A glutamate sits in a loop of this site, a charged side chain among proline, alanine and tyrosine neighbours. It belongs to the target, a DUF4303 domain-containing protein from Capnocytophaga, and the design facing it is a 71-residue minibinder.

Target sequence: MKIDIRTEELTNLIYKCAKEAFLELFKNKEHYYYCVLLAPAEGYAPILSAWSFEALEREIPKHPKEEIWLYKWNFADSPYYAFGEEYFKPVQTLLDTYPNILDMEDDDQLEQEFQLRLLAMVQAMQKLDKEGIFSINQPREQIYINVECIPNDNSDVDRALLLNDAKNIQEWLKDNPKVDE

Starting binder: DRSEAEAIARAIAERTGISPDRYDRLQARAARLRSGRGIRRLSRRLAQVLRMFQNRRYTPRQLEVALEFLL

Co-folded model of the target and the binder:
């Protein structure tokens, strides 16, 4: 696959912005088990979400025990959903210079553009991981990292296996329900 | 298309109980779609998201966020 010059540019900007957002979040010293960038279907700037064990403990009493699996890995119910969205505004400014996915009528062209943006997010997460960002408050093996689609997409599993040692994410693999297509 | 946006809002309200006012961005985007292909893609993604909720695979909050980011 040809490397589009925009992929490198976008990767570096997402990496910079995401680094600032995650480092700010991690100042609370909580122990995280879930850290993601979310890829909106329209191809907008990434949205950060995360769960710490401390945040989960505060959430558990609000729900029936049999429903805990629904929100343990659920980006939307996290108190940290969309944390630091202001840090990602420069990414949206850059994306505004890219072709608008909402205007595309060709499904193959739309898919190529979305995959370019998705790849940039994955590469940014890989750069952060290599720098030890996800080991700051907790051992790296304790934390699942990913780029997940909004709405959820079964391709999230492929990226989970790319970004993590599979033995460390077995609970997520079990609990992540397959999307009905 | 305005009738498509109204049908979407009604389907969401009937299946979820969530107020249509919370889908202003989705409705504005649906109104801007110019092609039948774009509308069909939006409808397909909406049906998928609603099935996840009906099958208790989404929380109400997940559904709300998913609906905010449909194409």
């Amino acid at each position: 696959m040809k490397i589009d010059i925009r992929t490198e540019e976008l990767t570096n900007l997402i990496y910079k912005c995401a680094k600032e957002a995650f480092l700010e979040l991690f100042k609370n010293k909580e122990h995280y088990y879930y850290c993601v960038l979310l890829a909106p279907a329209e191809g907008y700037a990434p949205i950060l979400s995360a769960w710490s064990f401390e945040a989960l403990e505060r959430e558990i009493p609000k729900h029936p025990k049999e429903e805990i699996w629904l929100y343990k890995w659920n980006f939307a119910d996290s108190p940290y959903y969309a944390f630091g969205e202001e840090y990602f505004k420069p990414v949206q400014t850059l994306l505004d210079t890219y072709p608008n996915i909402l205007d595309m009528e060709d499904d193959d062209q739309l898919e190529q553009e979305f995959q370019l943006r998705l790849l940039a997010m994955v590469q940014a997460m890989q750069k952060l991981d290599k720098e030890g960002i996800f080991s700051i408050n907790q051992p790296r093996e304790q934390i699942y990292i990913n780029v997940e689609c909004i709405p959820n997409d079964n391709s999230d599993v492929d990226r989970a296996l790319l970004l993590n040692d599979a033995k460390n994410i077995q609970e997520w693999l079990k609990d992540n329900p397959k999307v009905d297509e | 298309d305005r009738s498509e946006a109204e049908a979407i809002a009604r389907a969401i309200a009937e299946r979820t109980g969530i107020s249509p006012d919370r889908y202003d961005r989705l409705q504005a985007r649906a109104a801007r779609l110019r092609s039948g292909r774009g509308i069909r893609r939006l409808s397909r993604r909406l049906a998928q998201v609603l099935r996840m909720f009906q099958n208790r695979r989404y929380t109400p909050r997940q559904l709300e966020v998913a609906l905010e980011f449909l194409l």

Every structure and effect here comes from comparing computed models of the complex, and nothing is measured. That glutamate is target Glu42. Each step makes swaps in the best binder so far, which I'll call the reference.

Step 1 is Gln48→Arg/Val49→Ser/Phe69→His. Gln48 contacts target Val179 and Asp180, Val49 rests on target Pro151, and Phe69 lies among target Pro40, Glu42, Tyr44, Ile47 and Ile150. In this variant, predicted recognition of the target improves, so it becomes the reference. Arg48 hydrogen-bonds to the backbone of target Asn152, while Ser49 only grazes the proline. His69 keeps much of the ring's packing and adds a hydrogen bond to target Glu42. The new polar contacts may help, but no single swap can take the credit.

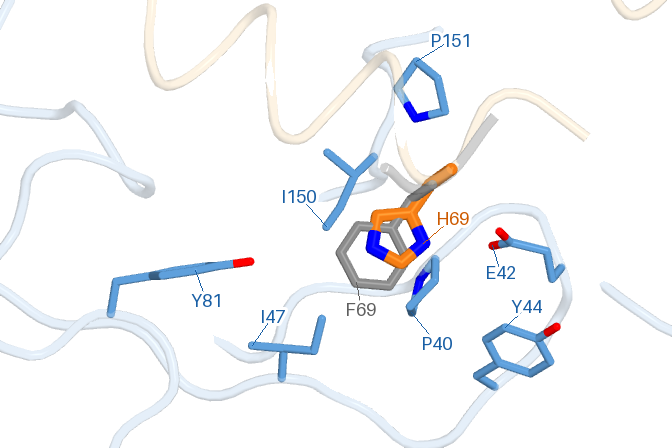
Phe69→His near target Pro40, Glu42 and Ile150, with the old side chain gray, the new one orange and target residues blue. These views use one predicted model apiece and draw its polar contacts as dashes; a bond that most other predictions lack is treated as absent in the text.

Step 2 is Ala30→Ile/Leu71→Val. Ala30, in helix 2, has no lasting contact, and the C-terminal Leu71 leans on target Leu102. The pair is a predicted gain for binding and is carried forward. Ile30 stays off the interface, while Val71 touches target Ala41 and Glu42 as well as Leu102. The tail may fit better, though an indirect effect of Ile30 is also possible.

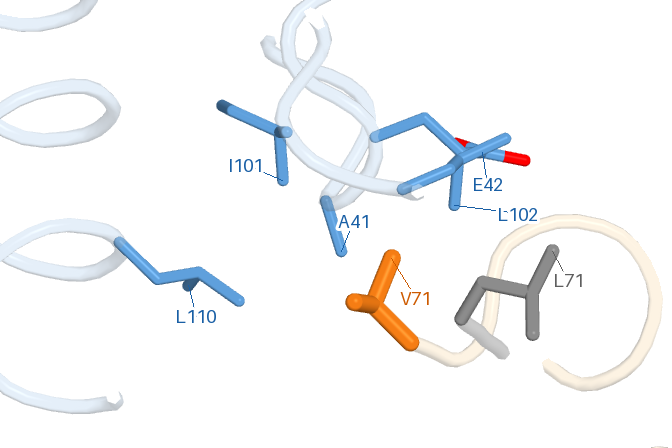
Leu71→Val beside target Ala41, Glu42 and Leu102.

Step 3 is Arg45→Phe/Arg48→Ala, both in helix 3. Arg45 just brushes target Ala41, whereas Arg48 hydrogen-bonds to target Asn152 and Asn154. So here's the deal: this variant is predicted to bind worse, and the reference stays. Phe45 settles against target Pro151, but Ala48 hardly reaches the target. Lost hydrogen bonds, or the removal of two positive charges from an acidic interface, could be responsible.

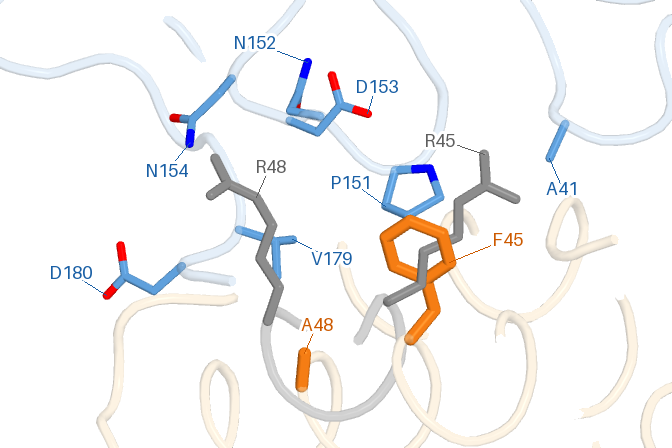
Arg45→Phe/Arg48→Ala with target Ala41, Pro151, Asn152 and Asn154.

Step 4 is Arg37→Ala, early in helix 3, where the arginine lies against target Asp107 and forms a salt bridge with Asp108. Modelled recognition is better than in the reference, and the swap is kept. Ala37 still touches target Asp107, and binder Ser35 gains a hydrogen bond to the backbone of target Met104. Perhaps a small side chain lets this stretch nestle closer, outweighing the lost salt bridge.

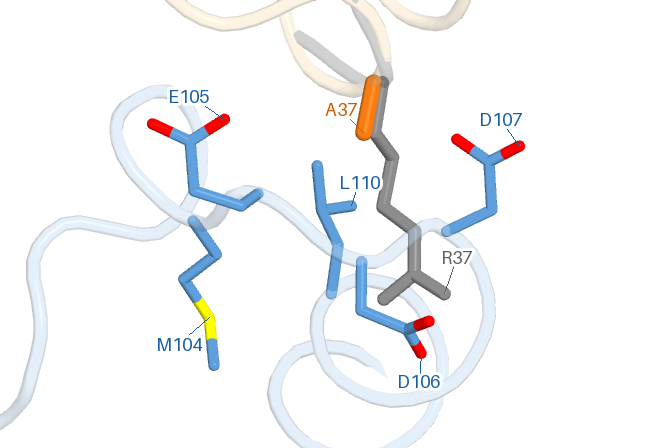
Arg37→Ala near target Met104, Glu105 and Asp107, with the old binder laid onto the new pose.

Step 5 is Gly38→Val, next door, where the glycine makes only glancing contact with target Leu102, Met104 and Leu110. The swap is a computed gain for binding and joins the reference. Val38 packs against target Leu102, and binder Arg41 and Arg45 both gain salt bridges to target Glu42. Valine probably supplies a nonpolar surface that glycine cannot offer this hydrophobic patch.

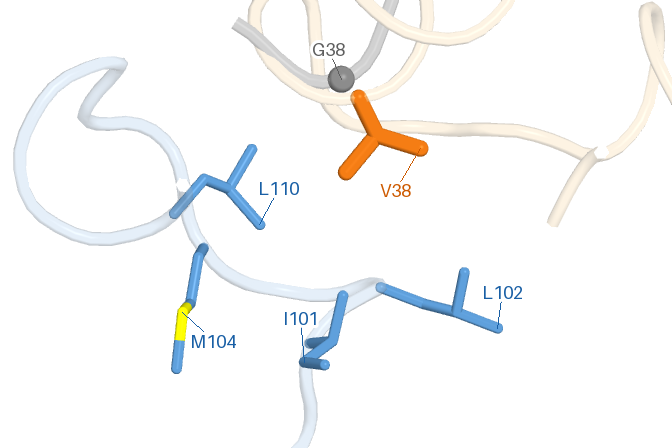
Gly38→Val facing target Ile101, Leu102, Met104 and Leu110.

Step 6 is Arg45→Ile/Arg56→Gly. Besides pairing with target Glu42, Arg45 now hydrogen-bonds to the backbone of target Ala41 and touches Pro151. Arg56, in a loop, skims target Trp69 and Leu70. Here's how it comes out: predicted binding is worse. Ile45 keeps the packing but neither polar bond, and Gly56 stays peripheral. That suggests nonpolar contact alone is not enough at position 45.

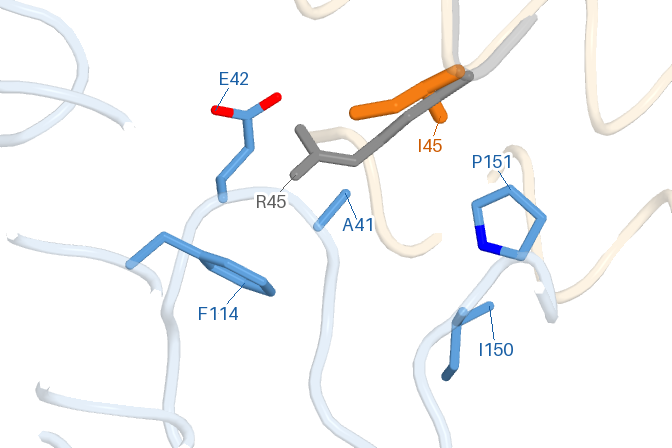
Arg45→Ile beside target Ala41, Glu42 and Pro151.

Step 7 is Met52→Leu/Gln54→Glu/Arg56→Gly. Late in helix 3, Met52 grazes target Asn152 and Gln54 has no regular partner, while Arg56 sits at the fringe. Predicted recognition about equals that of the reference, which stays. Leu52 picks up target Val179, but neither of the other new residues gains anything, so this edge seems tolerant.

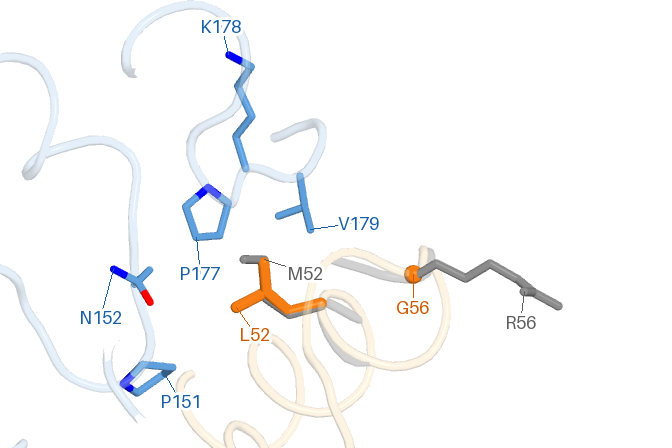
Met52→Leu/Arg56→Gly with target Asn152, Pro177 and Val179.

Step 8 is Val38→Ser/Tyr58→Arg/Ala66→Glu. Val38 rests on target Leu102, and the loop residue Tyr58 lies against target Phe75, Pro151 and Asn152, hydrogen-bonding to the last. Ala66, in helix 4, lightly touches target Ile150 and Pro151. The set is a predicted loss for binding. All three new residues hydrogen-bond to target backbone, yet the packing by valine and tyrosine is gone. The new bonds may be poor compensation for that nonpolar contact.

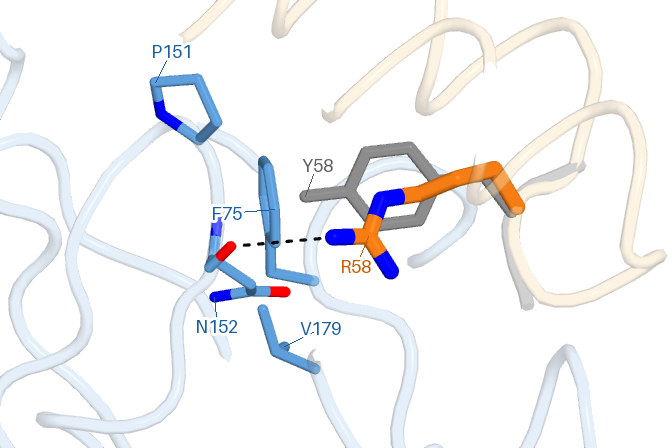
Tyr58→Arg beside target Phe75, Pro151 and Asn152.

Step 9 is Ala37→Glu, where the alanine sits against target Glu105 and Asp107. The deal with this one is that it is expected to bind worse. Glu37 touches the same residues but brings its negative charge close to target Asp107, making repulsion the likely cause.

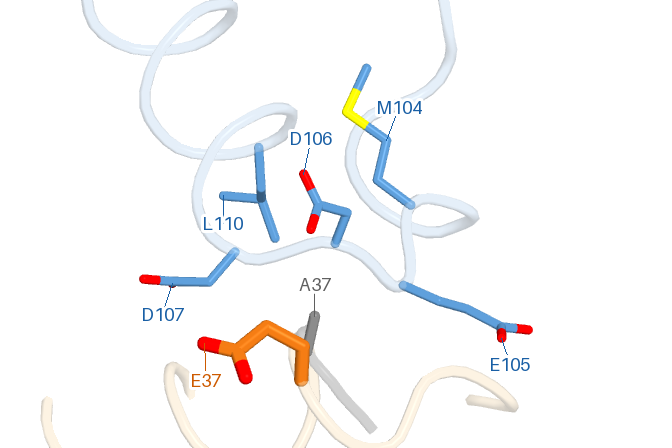
Ala37→Glu next to target Glu105, Asp106 and Asp107.

Step 10 is Thr59→Ser/Gln62→Ala. Thr59, in the loop before helix 4, touches target Leu70 and Tyr71 and hydrogen-bonds to Asn74 and Asp77. Gln62, in that helix, also bonds to target Asn74 and lies along Phe75 and Ala76. Computed recognition is level with the reference, so neither swap is kept. Ser59 retains the bond to target Asp77, while Ala62 is almost out of reach. The contacts don't explain why losing so much costs so little.

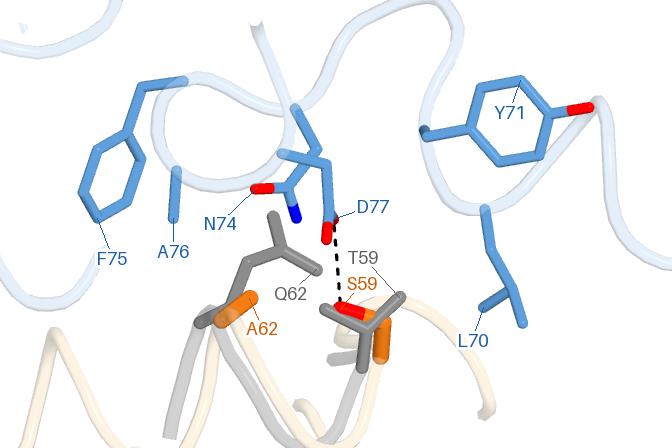
Thr59→Ser/Gln62→Ala with target Leu70, Asn74 and Asp77.

Step 11 is Leu33→Tyr/Arg56→Leu. Both are loop residues with faint contacts, Leu33 to target Leu102 and Arg56 to target Trp69 and Leu70. The pair is a modelled loss for binding. Tyr33 now packs against target Leu102, Leu56 remains marginal, and binder Ala37 loses touch with target Glu105. The larger ring might nudge that end of the binder, but the cause is unclear.

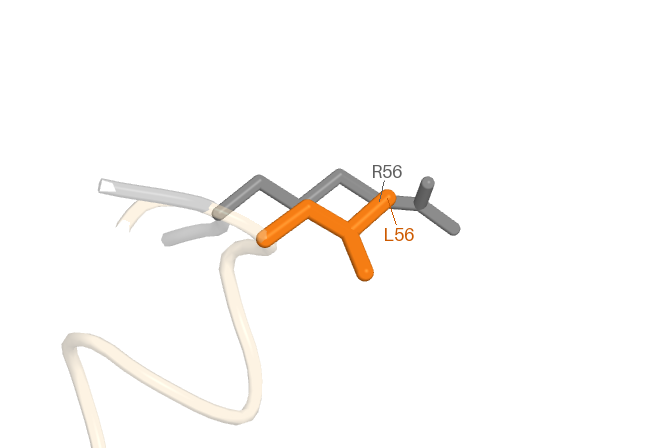
Arg56→Leu, with no target residue close enough to draw.

Step 12 is Arg56→Gly alone, removing the side chain that skims target Trp69 and Leu70. Here's the upshot: it is predicted to bind about the same, and the reference stands. Glycine is just as peripheral as arginine. This points to Arg45→Ile as the probable source of the loss in step 6.

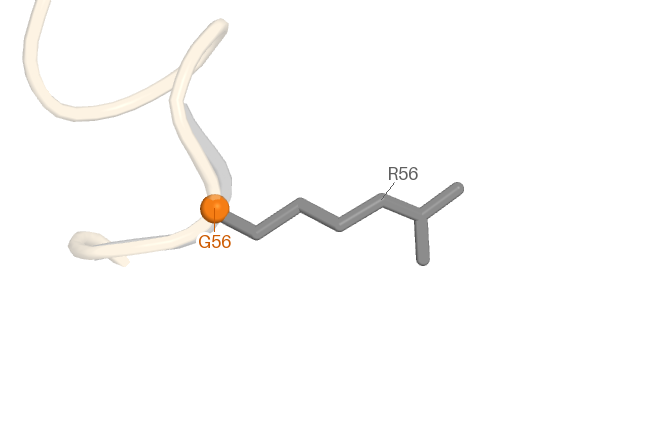
Arg56→Gly, with no target residue near enough to appear.

Step 13 is Leu33→Ala/Arg41→Ala/Arg56→Lys. Leu33 and Arg56 scarcely meet the target, but Arg41, in helix 3, touches target Leu110 and forms salt bridges with Glu42 and Glu111. Predicted recognition roughly matches the reference, which is retained. Ala33 loses contact, Lys56 stays marginal, and the binder's new Ala41 holds only target Leu110. Binder Arg45 also loses its bridge to target Glu42, so these salt bridges appear dispensable, at least in this combination.

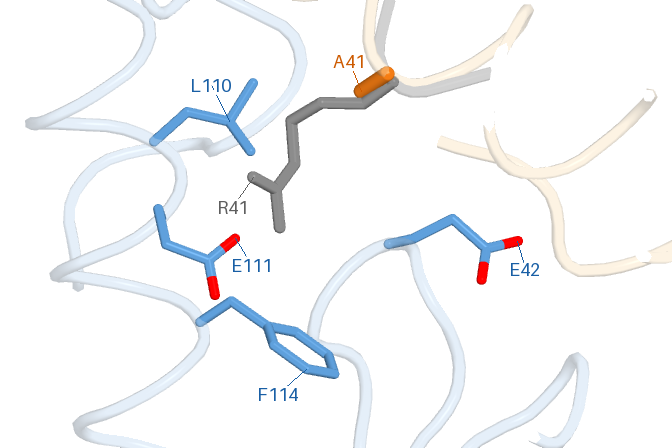
Arg41→Ala with target Glu42, Leu110, Glu111 and Phe114.

Step 14 is Tyr58→His/Arg61→Asn/Gln62→Trp. Tyr58 spans target Phe75, Pro151 and Asn152, Arg61 lies against target Ala76 and Asp77, and Gln62 bonds to target Asn74. Together the swaps are a loss for predicted binding. His58 gives up the tyrosine's contacts, Trp62 takes over several of them, and Asn61 bonds to the backbone of target Ala76. Tryptophan may be an imperfect stand-in for the tyrosine, though the three effects can't be separated.

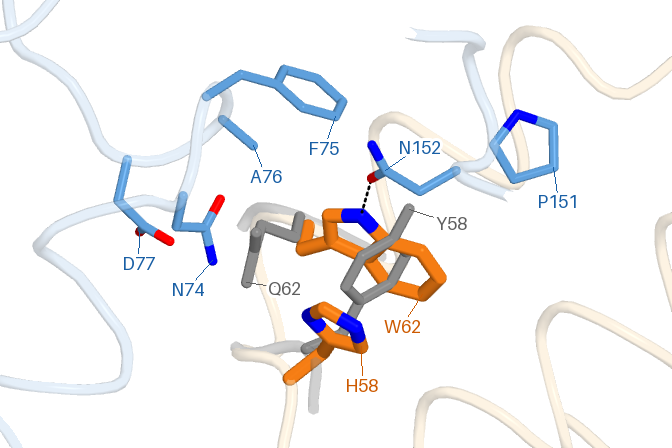
Tyr58→His/Gln62→Trp around target Asn74, Phe75, Pro151 and Asn152.

Step 15 is Arg41→Tyr/Gln62→Glu/Val71→Phe. Arg41 pairs with target Glu42 and Glu111, Gln62 bonds to target Asn74, and Val71 by now only brushes target Ala41, Tyr44 and Leu102. So here's the deal: modelled binding is far worse. Tyr41 contacts target Ala41 and Leu110, Glu62 keeps the glutamine's contacts and adds a salt bridge to target Lys178, and Phe71 finds no stable partner. A less positive binder may suit this acidic site poorly, or the added bulk may not fit. The contacts alone don't account for so large a drop.

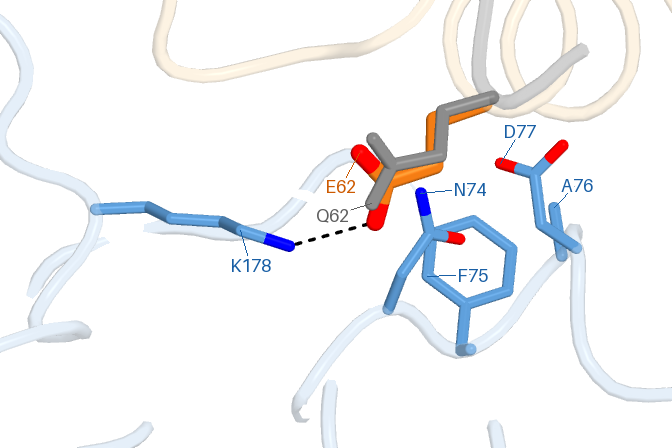
Gln62→Glu with target Asn74, Phe75, Asp77 and Lys178.

Step 16 is Leu33→Phe/Thr59→Val/Arg61→Met. Leu33 grazes target Leu102, Thr59 hydrogen-bonds to target Asn74 and Asp77, and Arg61 rests on target Ala76 and Asp77. Predicted recognition is far poorer than in the reference. The variant cannot be placed reliably on the target, so there are no new contacts to read. One guess is that removing both a hydroxyl and a positive charge beside target Asp77 is costly, but the ring at binder position 33 could also contribute.

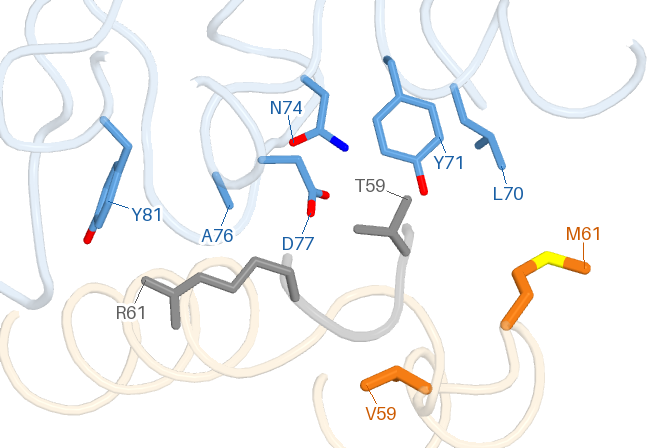
Thr59→Val/Arg61→Met near target Asn74, Ala76 and Asp77, with the variant laid onto the earlier design's pose.

Step 17 is Arg40→Tyr, in helix 3, where the arginine forms a salt bridge with target Asp107. The swap is a computed loss for binding. Tyr40 makes no sustained contact, and binder Arg41 switches from target Glu42 to Asp107. That aspartate seems best served by a positive partner at position 40.

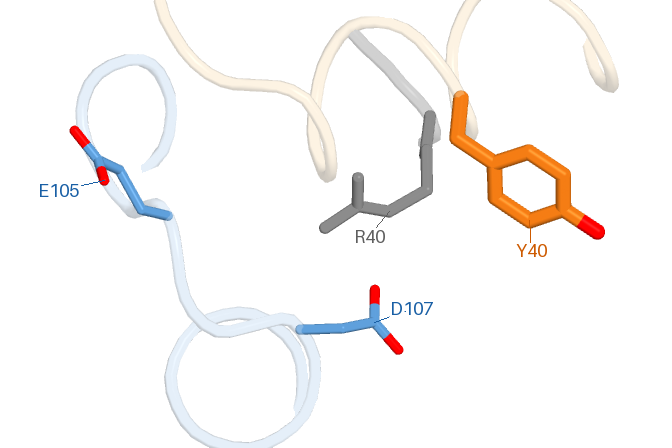
Arg40→Tyr near target Glu105 and Asp107.

Step 18 is Arg48→Gln/Ala66→Ser. Arg48 runs along target Pro151 to Asp153, bonds to the backbone of Asn152 and pairs with Glu181. Ala66 just reaches target Ile150 and Pro151. Here's where it lands: predicted binding is about the same, and the reference holds. Gln48 loses the salt bridge but keeps the backbone bond, and Ser66 changes little. Reach and hydrogen bonding may therefore matter more than charge at position 48.

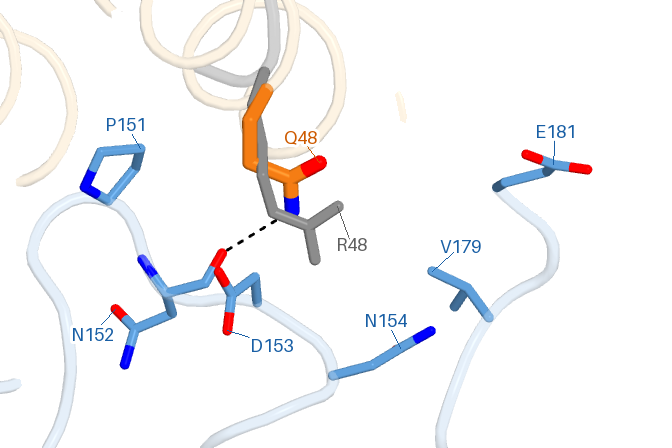
Arg48→Gln with target Pro151, Asn152, Asp153 and Glu181.

The best design overall is the one from step 5, which is predicted to bind far better than the start and has a confidently modelled interface. It carries Ala30→Ile/Arg37→Ala/Gly38→Val/Gln48→Arg/Val49→Ser/Phe69→His/Leu71→Val.

Final binder: DRSEAEAIARAIAERTGISPDRYDRLQARIARLRSGAVIRRLSRRLARSLRMFQNRRYTPRQLEVALEHLV

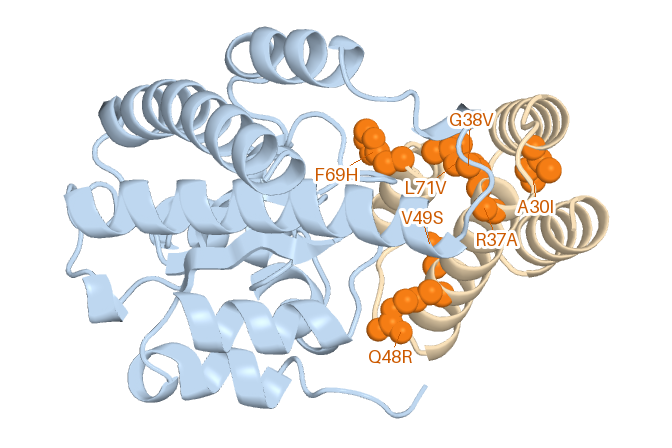
The whole final complex, with the target pale blue, the binder pale orange and side chains that differ from the start as orange spheres.

So what does this target want? Along binder helix 3, the predictions favor a small, uncharged residue at 37 and a compact hydrophobic one at 38, against target Leu102. They also favor arginines at 40 and 45, facing target Asp107 and Glu42, and a long hydrogen-bond donor at 48 for the backbone of target Asn152.

Further along, the evidence comes from combined swaps and is less certain. The favored designs keep Tyr58 against target Phe75 and Pro151, a hydroxyl at 59 for target Asp77, and His69 by target Pro40 and Ile150. Binder positions 52, 54 and 56 look permissive, and 41 and 62 each accept alanine in the combinations tried.

The predictions argue against an acid at binder position 37 and against trading Arg40 or Arg45 for an aromatic or aliphatic side chain. Large rings at binder positions 33, 41, 62 and 71 also deserve caution, since they appear only in combinations predicted to bind worse.